An aspartate set in a strand, between a lysine and an isoleucine, marked the binding site on the target, UPF0102 protein A2039_00135 from the Cyanobacteriota/Melainabacteria group. The binder was a 119-residue nanobody. All structures and binding effects described here were predicted by computation, and none was measured in a laboratory.

Target sequence: MKQQNFLKGKAGENLAINFLEKQGFKIIEKNWRFSRMGELDIIAKDKNTLVFIEVKARSSNFFGNPLESVDEKKFNKIQKLAEIYLTKNPNIDFKDIRFDLIGILLKEKPEITYFKGVY

Starting nanobody: QLQLQESGPGLVKPSETLSLTCTVSGGSISSGIYYWGWIRQPPGKGLEWIGHIILGRNTNYEPSLENRVTISVDTSKNQFSLKLSSVTAADTAVYYCARRFSDGPFDHRGQGTLVTVSS

Backbone model:
Amino acid sequence: MKQQNFLKGKAGENLAINFLEKQGFKIIEKNWRFSRMGELDIIAKDKNTLVFIEVKARSSNFFGNPLESVDEKKFNKIQKLAEIYLTKNPNIDFKDIRFDLIGILLKEKPEITYFKGVY
Amino acid sequence: QLQLQESGPGLVKPSETLSLTCTVSGGSISSGIYYWGWIRQPPGKGLEWIGHIILGRNTNYEPSLENRVTISVDTSKNQFSLKLSSVTAADTAVYYCARRFSDGPFDHRGQGTLVTVSS
Repeated sequence: MKQQNFLKGKAGENLAINFLEKQGFKIIEKNWRFSRMGELDIIAKDKNTLVFIEVKARSSNFFGNPLESVDEKKFNKIQKLAEIYLTKNPNIDFKDIRFDLIGILLKEKPEITYFKGVY
Repeated sequence: QLQLQESGPGLVKPSETLSLTCTVSGGSISSGIYYWGWIRQPPGKGLEWIGHIILGRNTNYEPSLENRVTISVDTSKNQFSLKLSSVTAADTAVYYCARRFSDGPFDHRGQGTLVTVSS
């Protein structure tokens, strides 16, 4: 059911946002969509670095390492969405751009794995 | 295939401005989120980062060179440039233009051009 999947996705994203804020990140956008191309899960600033963060939440370790699910097509889409976002937001100040991945294993005590600079 | 080629004078007099152009072929300088930058290698030394430009608008320069360096883009010619003012013999080096994605290594680099600062 879409509502249940939506709630699982929302729980993972909320966990990721809380984790990032505790690390000192400033959250700029959540679930930014462009047309039918897709969405950017989290856009944040780590000091002077603008970071585009993909969140992958799962219920089991049986599906392997979150890094194993990053493929070239998905990465190309994320890059294109980020380019469009920056074109639409010309006044955002930054010194660097980075693409990160947060993996979340949803269990009684969620396990968060953070991968900086995965692309 | 994306290719980068440096061009400009190989000899520059002290106190003048070193000016180099990087011509990009096999890809568009205005497409994607790439860092377009300059690095150099003085005789007998390692590679030194000079600076880069992101999206034709966000520039970062090596702090020791910041007062003398300008990097700019000409999208109509698919080129980006380096200007380094008030040169001295210490600026003699092989200069490379390069492309980088995110905080990763440079994935494309020109073959380099020697610039000698001499009377």

Residues were numbered sequentially along each chain, not by an antibody scheme. In the starting model, that aspartate, target D96, formed a salt bridge with binder R100 and a hydrogen bond with binder Y35. CDR1 also lay against the target helix around E83, CDR2 followed the target loop from P90 to K95, and CDR3 reached target F75, F99 and Y119. Each variant was made from, and compared with, the best binder so far, termed the parent sequence.

Given S102W in CDR3, the binder was predicted to bind the target far worse. The serine had hydrogen-bonded to the backbone of target I97. Tryptophan removed that hydroxyl and added bulk that this parent may have been unable to accommodate, although the variant yielded no reliable complex in which to check.

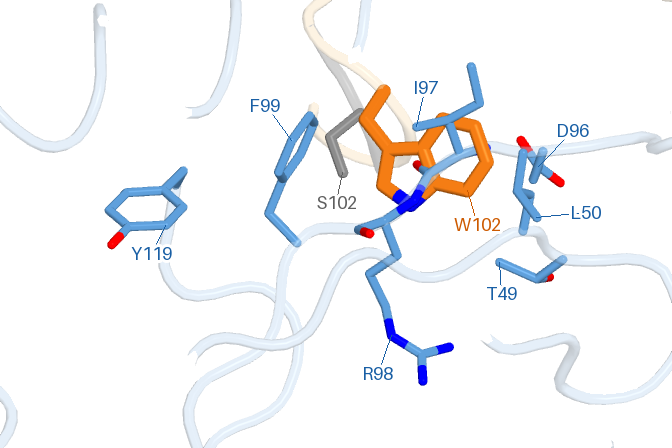
S102W overlaid on the parent pose near target D96, I97, R98 and F99, with the old side chain gray, the new one orange and target residues blue. These views use one predicted model apiece and draw its polar contacts as dashes; the description keeps to bonds found in a majority of the models.

S30T+G32I+F101Y was modeled next and appeared to impair binding. In CDR1, S30 had grazed target E83 and the backbone of G32 had hydrogen-bonded to it, while F101 in CDR3 had rested against target F75, Q79, F99 and Y119. The variant could not be placed with confidence, and no single substitution could be blamed.

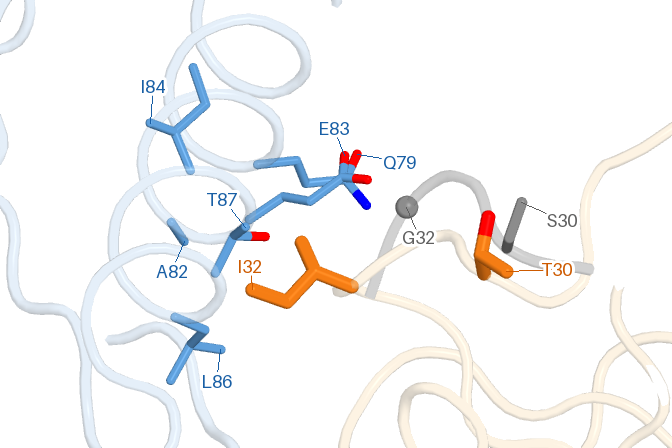
G32I and S30T overlaid on the parent pose, beside target Q79, A82, E83, L86 and T87.

If S31L+L55I+N60I were made, binding would probably be severely compromised. Binder S31 in CDR1 had only brushed target E83. In CDR2, L55 had packed against target L86, and N60 had contacted target K95 and hydrogen-bonded to its backbone. An isoleucine side chain cannot make that bond, a possible contribution that the uncertain pose left unconfirmed.

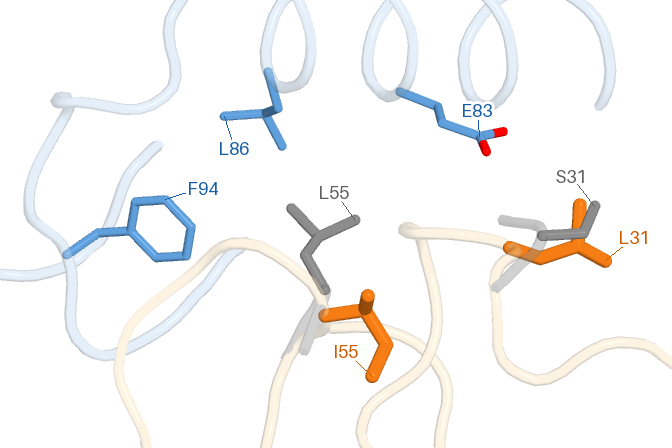
S31L and L55I overlaid on the parent pose, with target E83, L86 and F94.

When G32I alone was put into the binder, predicted affinity fell sharply, and no dependable pose emerged. Glycine permits close approach and backbone angles that a branched side chain resists, so isoleucine may have disturbed the backbone hydrogen bond to target E83.

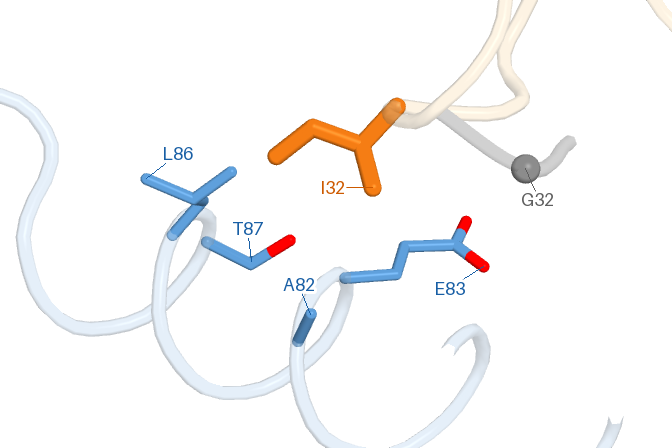
G32I overlaid on the parent pose, next to target A82, E83, L86 and T87.

With Y34Q+N58D+N60W, the binder was expected to bind much more weakly. Y34 in CDR1 had made marginal contact with target Q79, whereas N58 and N60 in CDR2 had hydrogen-bonded to the backbones of target F94 and K95, respectively. Adding charge and bulk together may have disrupted the fit along this loop, but the new arrangement was unresolved.

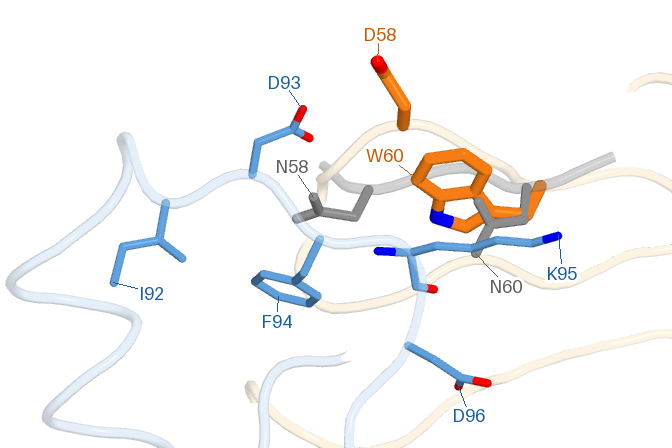
N60W and N58D beside target residues I92 to D96.

The modeled combination I33L+Y35F+G104R appeared to enhance binding, and it became the parent sequence. In CDR1, L33 kept the contacts with target A82 and E83 but exchanged L86 and I97 for F99. F35, lacking the tyrosine hydroxyl, gave up hydrogen bonds to target D96 and the I97 backbone and simply packed against both residues. In CDR3, where glycine had made no lasting contact, R104 lay against target Y119 and hydrogen-bonded to the backbones of V118 and Y119.

Binder H52 also replaced N60 as hydrogen-bond partner of the target K95 backbone, and binder R57 lost its bond to the target L86 backbone. The arginine's reach to the end of the target chain was a plausible source of the gain, though the substitutions were not tested separately.

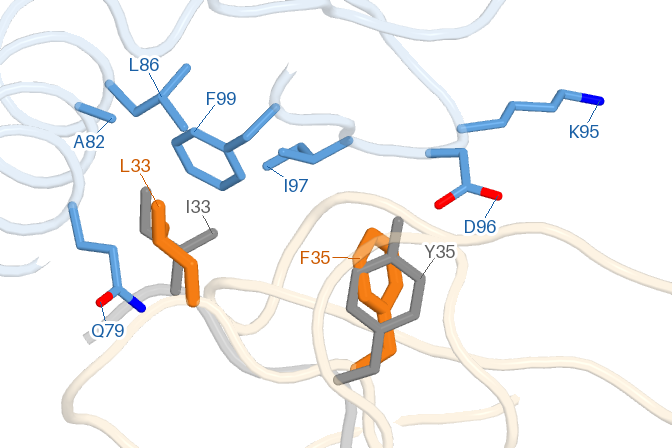
I33L and Y35F among target Q79, A82, L86, D96, I97 and F99.

Were F35R made in this new parent, binding would likely be greatly weakened. The CDR1 phenyl ring had covered target D96 and I97. Although arginine could in principle pair with the aspartate, no credible complex was obtained, suggesting that a flat, nonpolar surface suited the position better than a complementary charge.

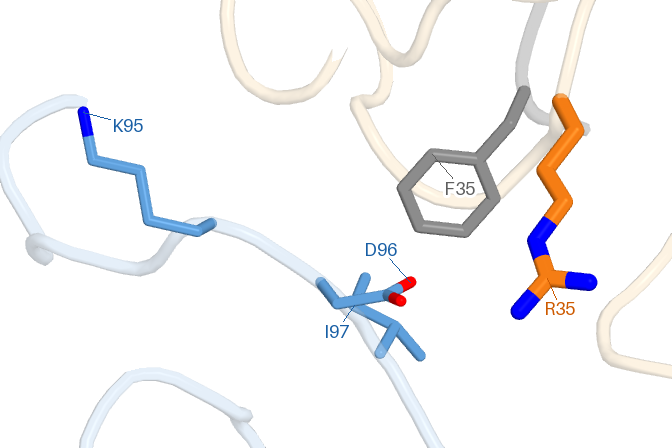
F35R facing target K95, D96 and I97.

On introducing R100H into CDR3, computed affinity dropped steeply. The salt bridge with target D96 disappeared, and histidine found no stable contact in its place. Binder D103 also left target R98, while binder N60 regained its bond to the target K95 backbone. Shorter and mostly uncharged, histidine was probably a poor partner for the carboxylate.

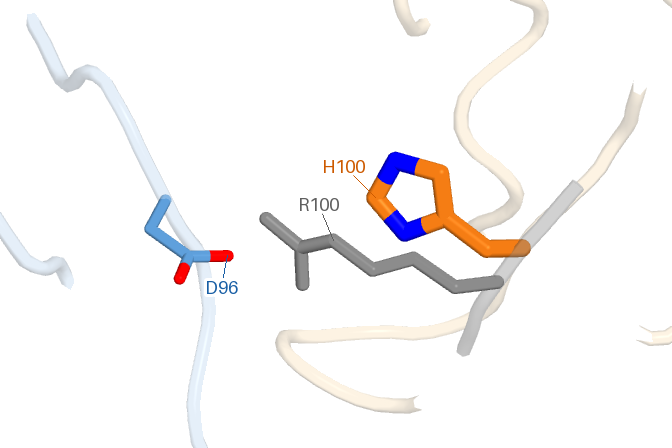
R100H shown with target D96.

A binder given F35T+R57W+N60Q was predicted to bind far less well, and its position on the target was uncertain. Binder F35 had packed against target D96 and I97; in CDR2, R57 had contacted target P90 and bonded to its backbone, and N60 had rested on target K95. Loss of the phenyl ring was a reasonable suspect, though it was not isolated here.

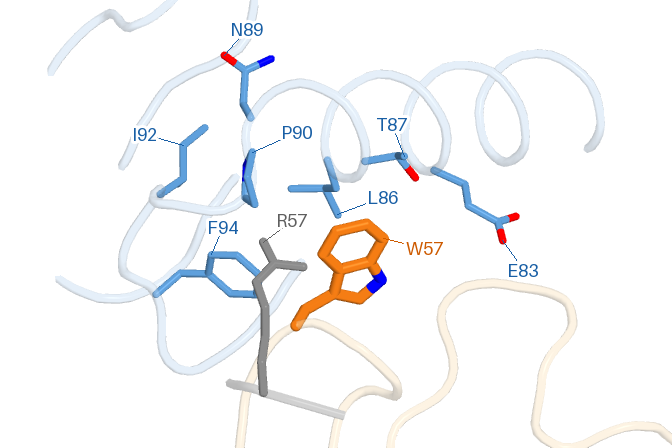
R57W near target L86, T87, N89, P90, I92 and F94.

F35A was modeled by itself and appeared to impair binding severely, with no trustworthy pose. A methyl group could hardly cover target D96 and I97 as the ring had. Together with F35R, this suggested that the binder depended on aromatic packing at this position.

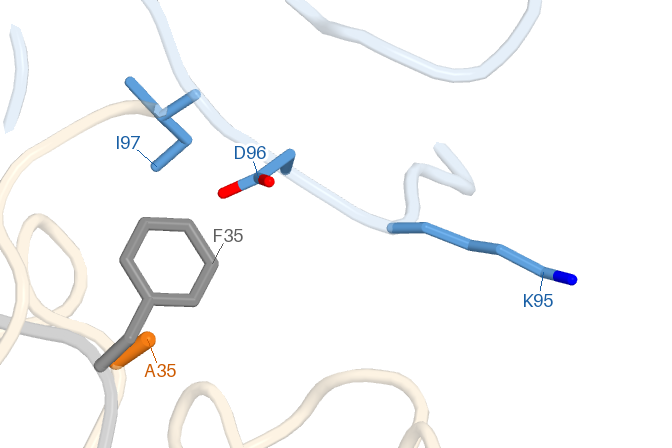
F35A opposite target K95, D96 and I97.

If S31Y+R100Q+R104K were introduced, binding would probably suffer greatly. Binder Y31, like the serine, only skimmed target E83. Q100 lost the salt bridge with target D96, and K104 bonded to the target G117 backbone in place of the arginine's contacts with V118 and Y119. Binder N60 took over from H52 at the target K95 backbone, and binder D103 lost target R98. The missing salt bridge echoed R100H, but the lysine may also have contributed.

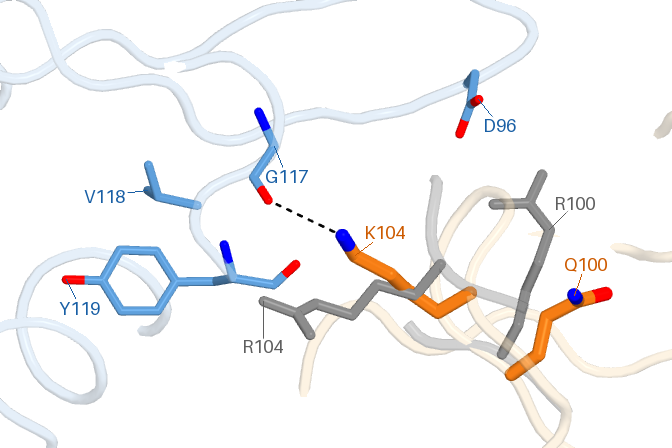
R104K and R100Q with target D96, G117, V118 and Y119.

When N60D was placed in CDR2, predicted affinity held about level, and the parent sequence was retained. Aspartate kept the packing against target K95 and added a salt bridge to it, while binder R57 and N58 gained bonds to the backbones of target L86 and I92, respectively. These added contacts did not explain the unchanged result; possibly the cost of stripping water from the charges offset them.

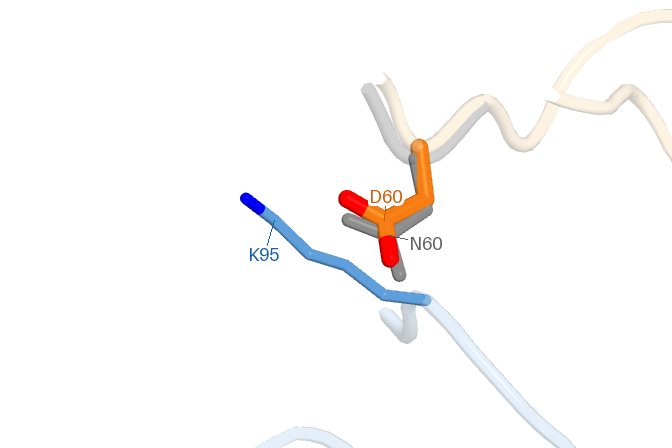
N60D alongside target K95.

Given R57E, the binder was expected to bind about as well as before, and the substitution was not carried forward. Glutamate only grazed target P90, where arginine had packed and bonded to the backbone. Binder N58 lost its bond to the target F94 backbone, but binder D103 gained a backbone-to-backbone bond with target I97. Tolerance of the reversal suggested that positive charge mattered little at this CDR2 position.

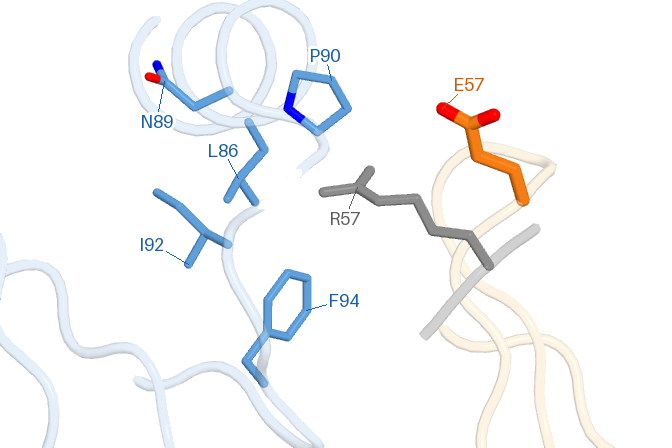
R57E near target L86, N89, P90, I92 and F94.

In the model, F35A+N58S+F101I appeared to weaken binding greatly, and no well-defined complex resulted. The variant removed the binder rings that had met target D96 and I97 and target F75, Q79 and F99, and shortened the residue bonded to the target F94 backbone. Because F35A alone had caused a large predicted loss, little could be inferred about its companions.

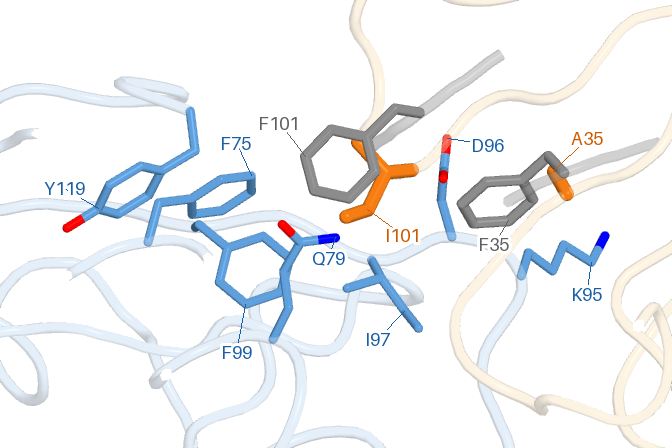
F101I and F35A with target F75, Q79, D96, I97, F99 and Y119.

Were H52Q+N58Q+F101M made, binding would probably be compromised. In CDR2, Q52 lost the hydrogen bond to the target K95 backbone, while Q58 preserved the contacts with target F94 and added a bond to D93. In CDR3, M101 retained target F75 but lost Q79 and F99. Binder R57 and D103 gained bonds to the backbones of target L86 and I97, respectively. The lost ring packing or histidine bond may have outweighed these additions.

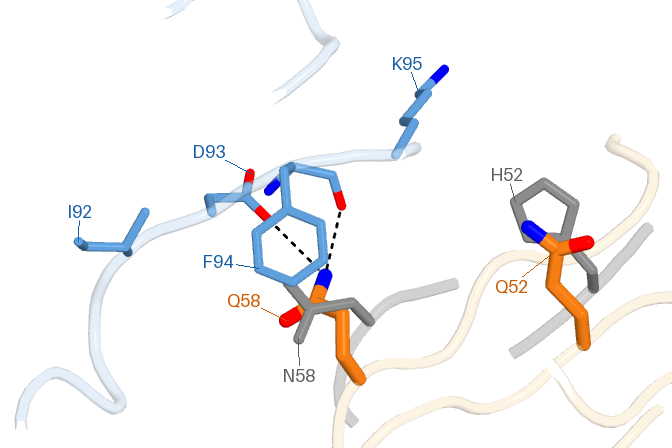
N58Q and H52Q along target I92, D93, F94 and K95.

When S102W was put into the current parent, predicted affinity rose, and the variant became the parent sequence. In place of the serine's bond to the target I97 backbone, the indole packed against target F52, F75, Q79, A82, I97, R98 and F99, a largely hydrophobic surface suited to a broad ring. Binder L33 shifted from target F99 to L86 and I97, binder F101 also left F99, and binder D103 paired its backbone with that of target I97. Binder R57 lost its bond to the target P90 backbone.

The same substitution had been strongly unfavorable in the starting sequence, which differed only by I33L+Y35F+G104R. That group may have made room for the indole or repositioned CDR3, but which member mattered was not established.

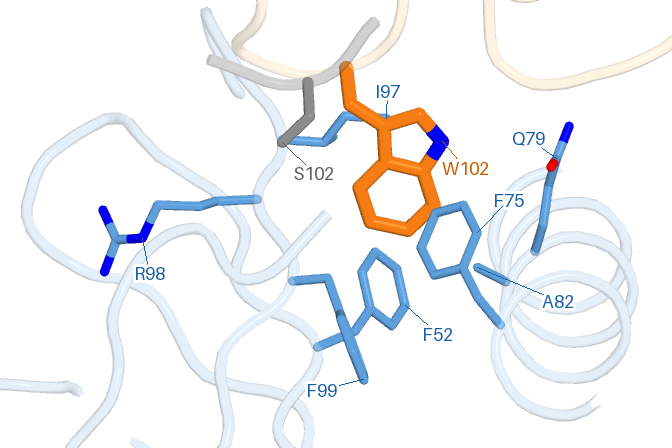
S102W among target F52, F75, Q79, A82, I97, R98 and F99.

With N58H in CDR2, the binder was predicted to bind better, and the substitution was kept. In this parent the asparagine had only packed against target F94; histidine maintained that contact and hydrogen-bonded to the F94 backbone, perhaps because imidazole combines a flat face with polar nitrogens. Binder W102 gained packing against target Y119, and binder D103 a hydrogen bond to it. Meanwhile, binder G32 lost its bond to target E83, L33 left target L86, and W102 left target A82, so the benefit may not have been purely local.

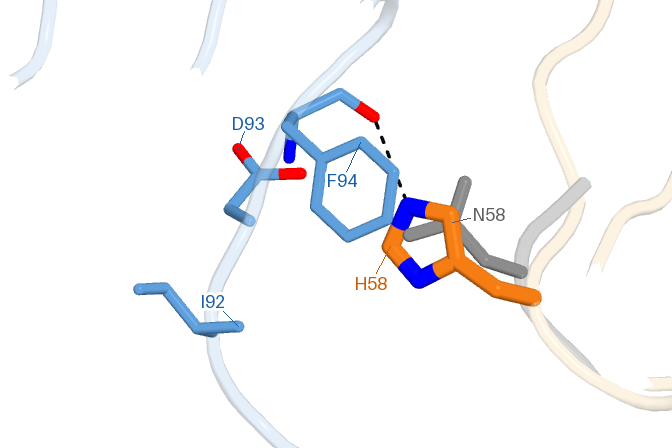
N58H beside target I92, D93 and F94.

The best design overall carried I33L+Y35F+N58H+S102W+G104R. It had a confidently modeled interface and was predicted to bind far better than the starting nanobody.

Final sequence: QLQLQESGPGLVKPSETLSLTCTVSGGSISSGLYFWGWIRQPPGKGLEWIGHIILGRHTNYEPSLENRVTISVDTSKNQFSLKLSSVTAADTAVYYCARRFWDRPFDHRGQGTLVTVSS

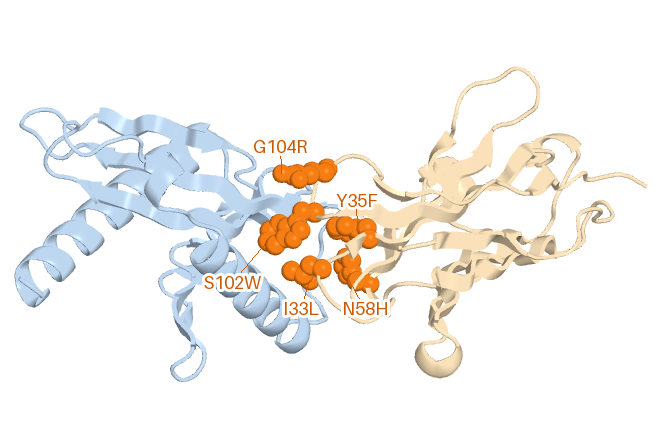
The whole final complex, with the target pale blue, the binder pale orange and the side chains that differ from the start as orange spheres.

Taken together, the predictions favored a binder that surrounded the target strand from D96 to F99 with aromatic packing and a well-placed charge. This meant an aromatic ring at binder position 35 over target D96 and I97, arginine at 100 to pair with D96, and tryptophan at 102 against the hydrophobic surface around target F52, F75 and F99. The tryptophan was favored only in the background of binder L33, F35 and R104, with the leucine on the target helix and the arginine at target Y119. Along the target loop, histidine at binder position 58 was preferred for packing and backbone bonding at F94. Support for retaining binder F101, H52 and L55 was weaker, since they were changed only in combinations.

The predictions argued against isoleucine in place of binder G32, alanine or arginine at 35, and shorter, neutral residues at 100. Acidic residues at binder positions 57 and 60 were tolerated but offered no expected gain, even where they added a salt bridge.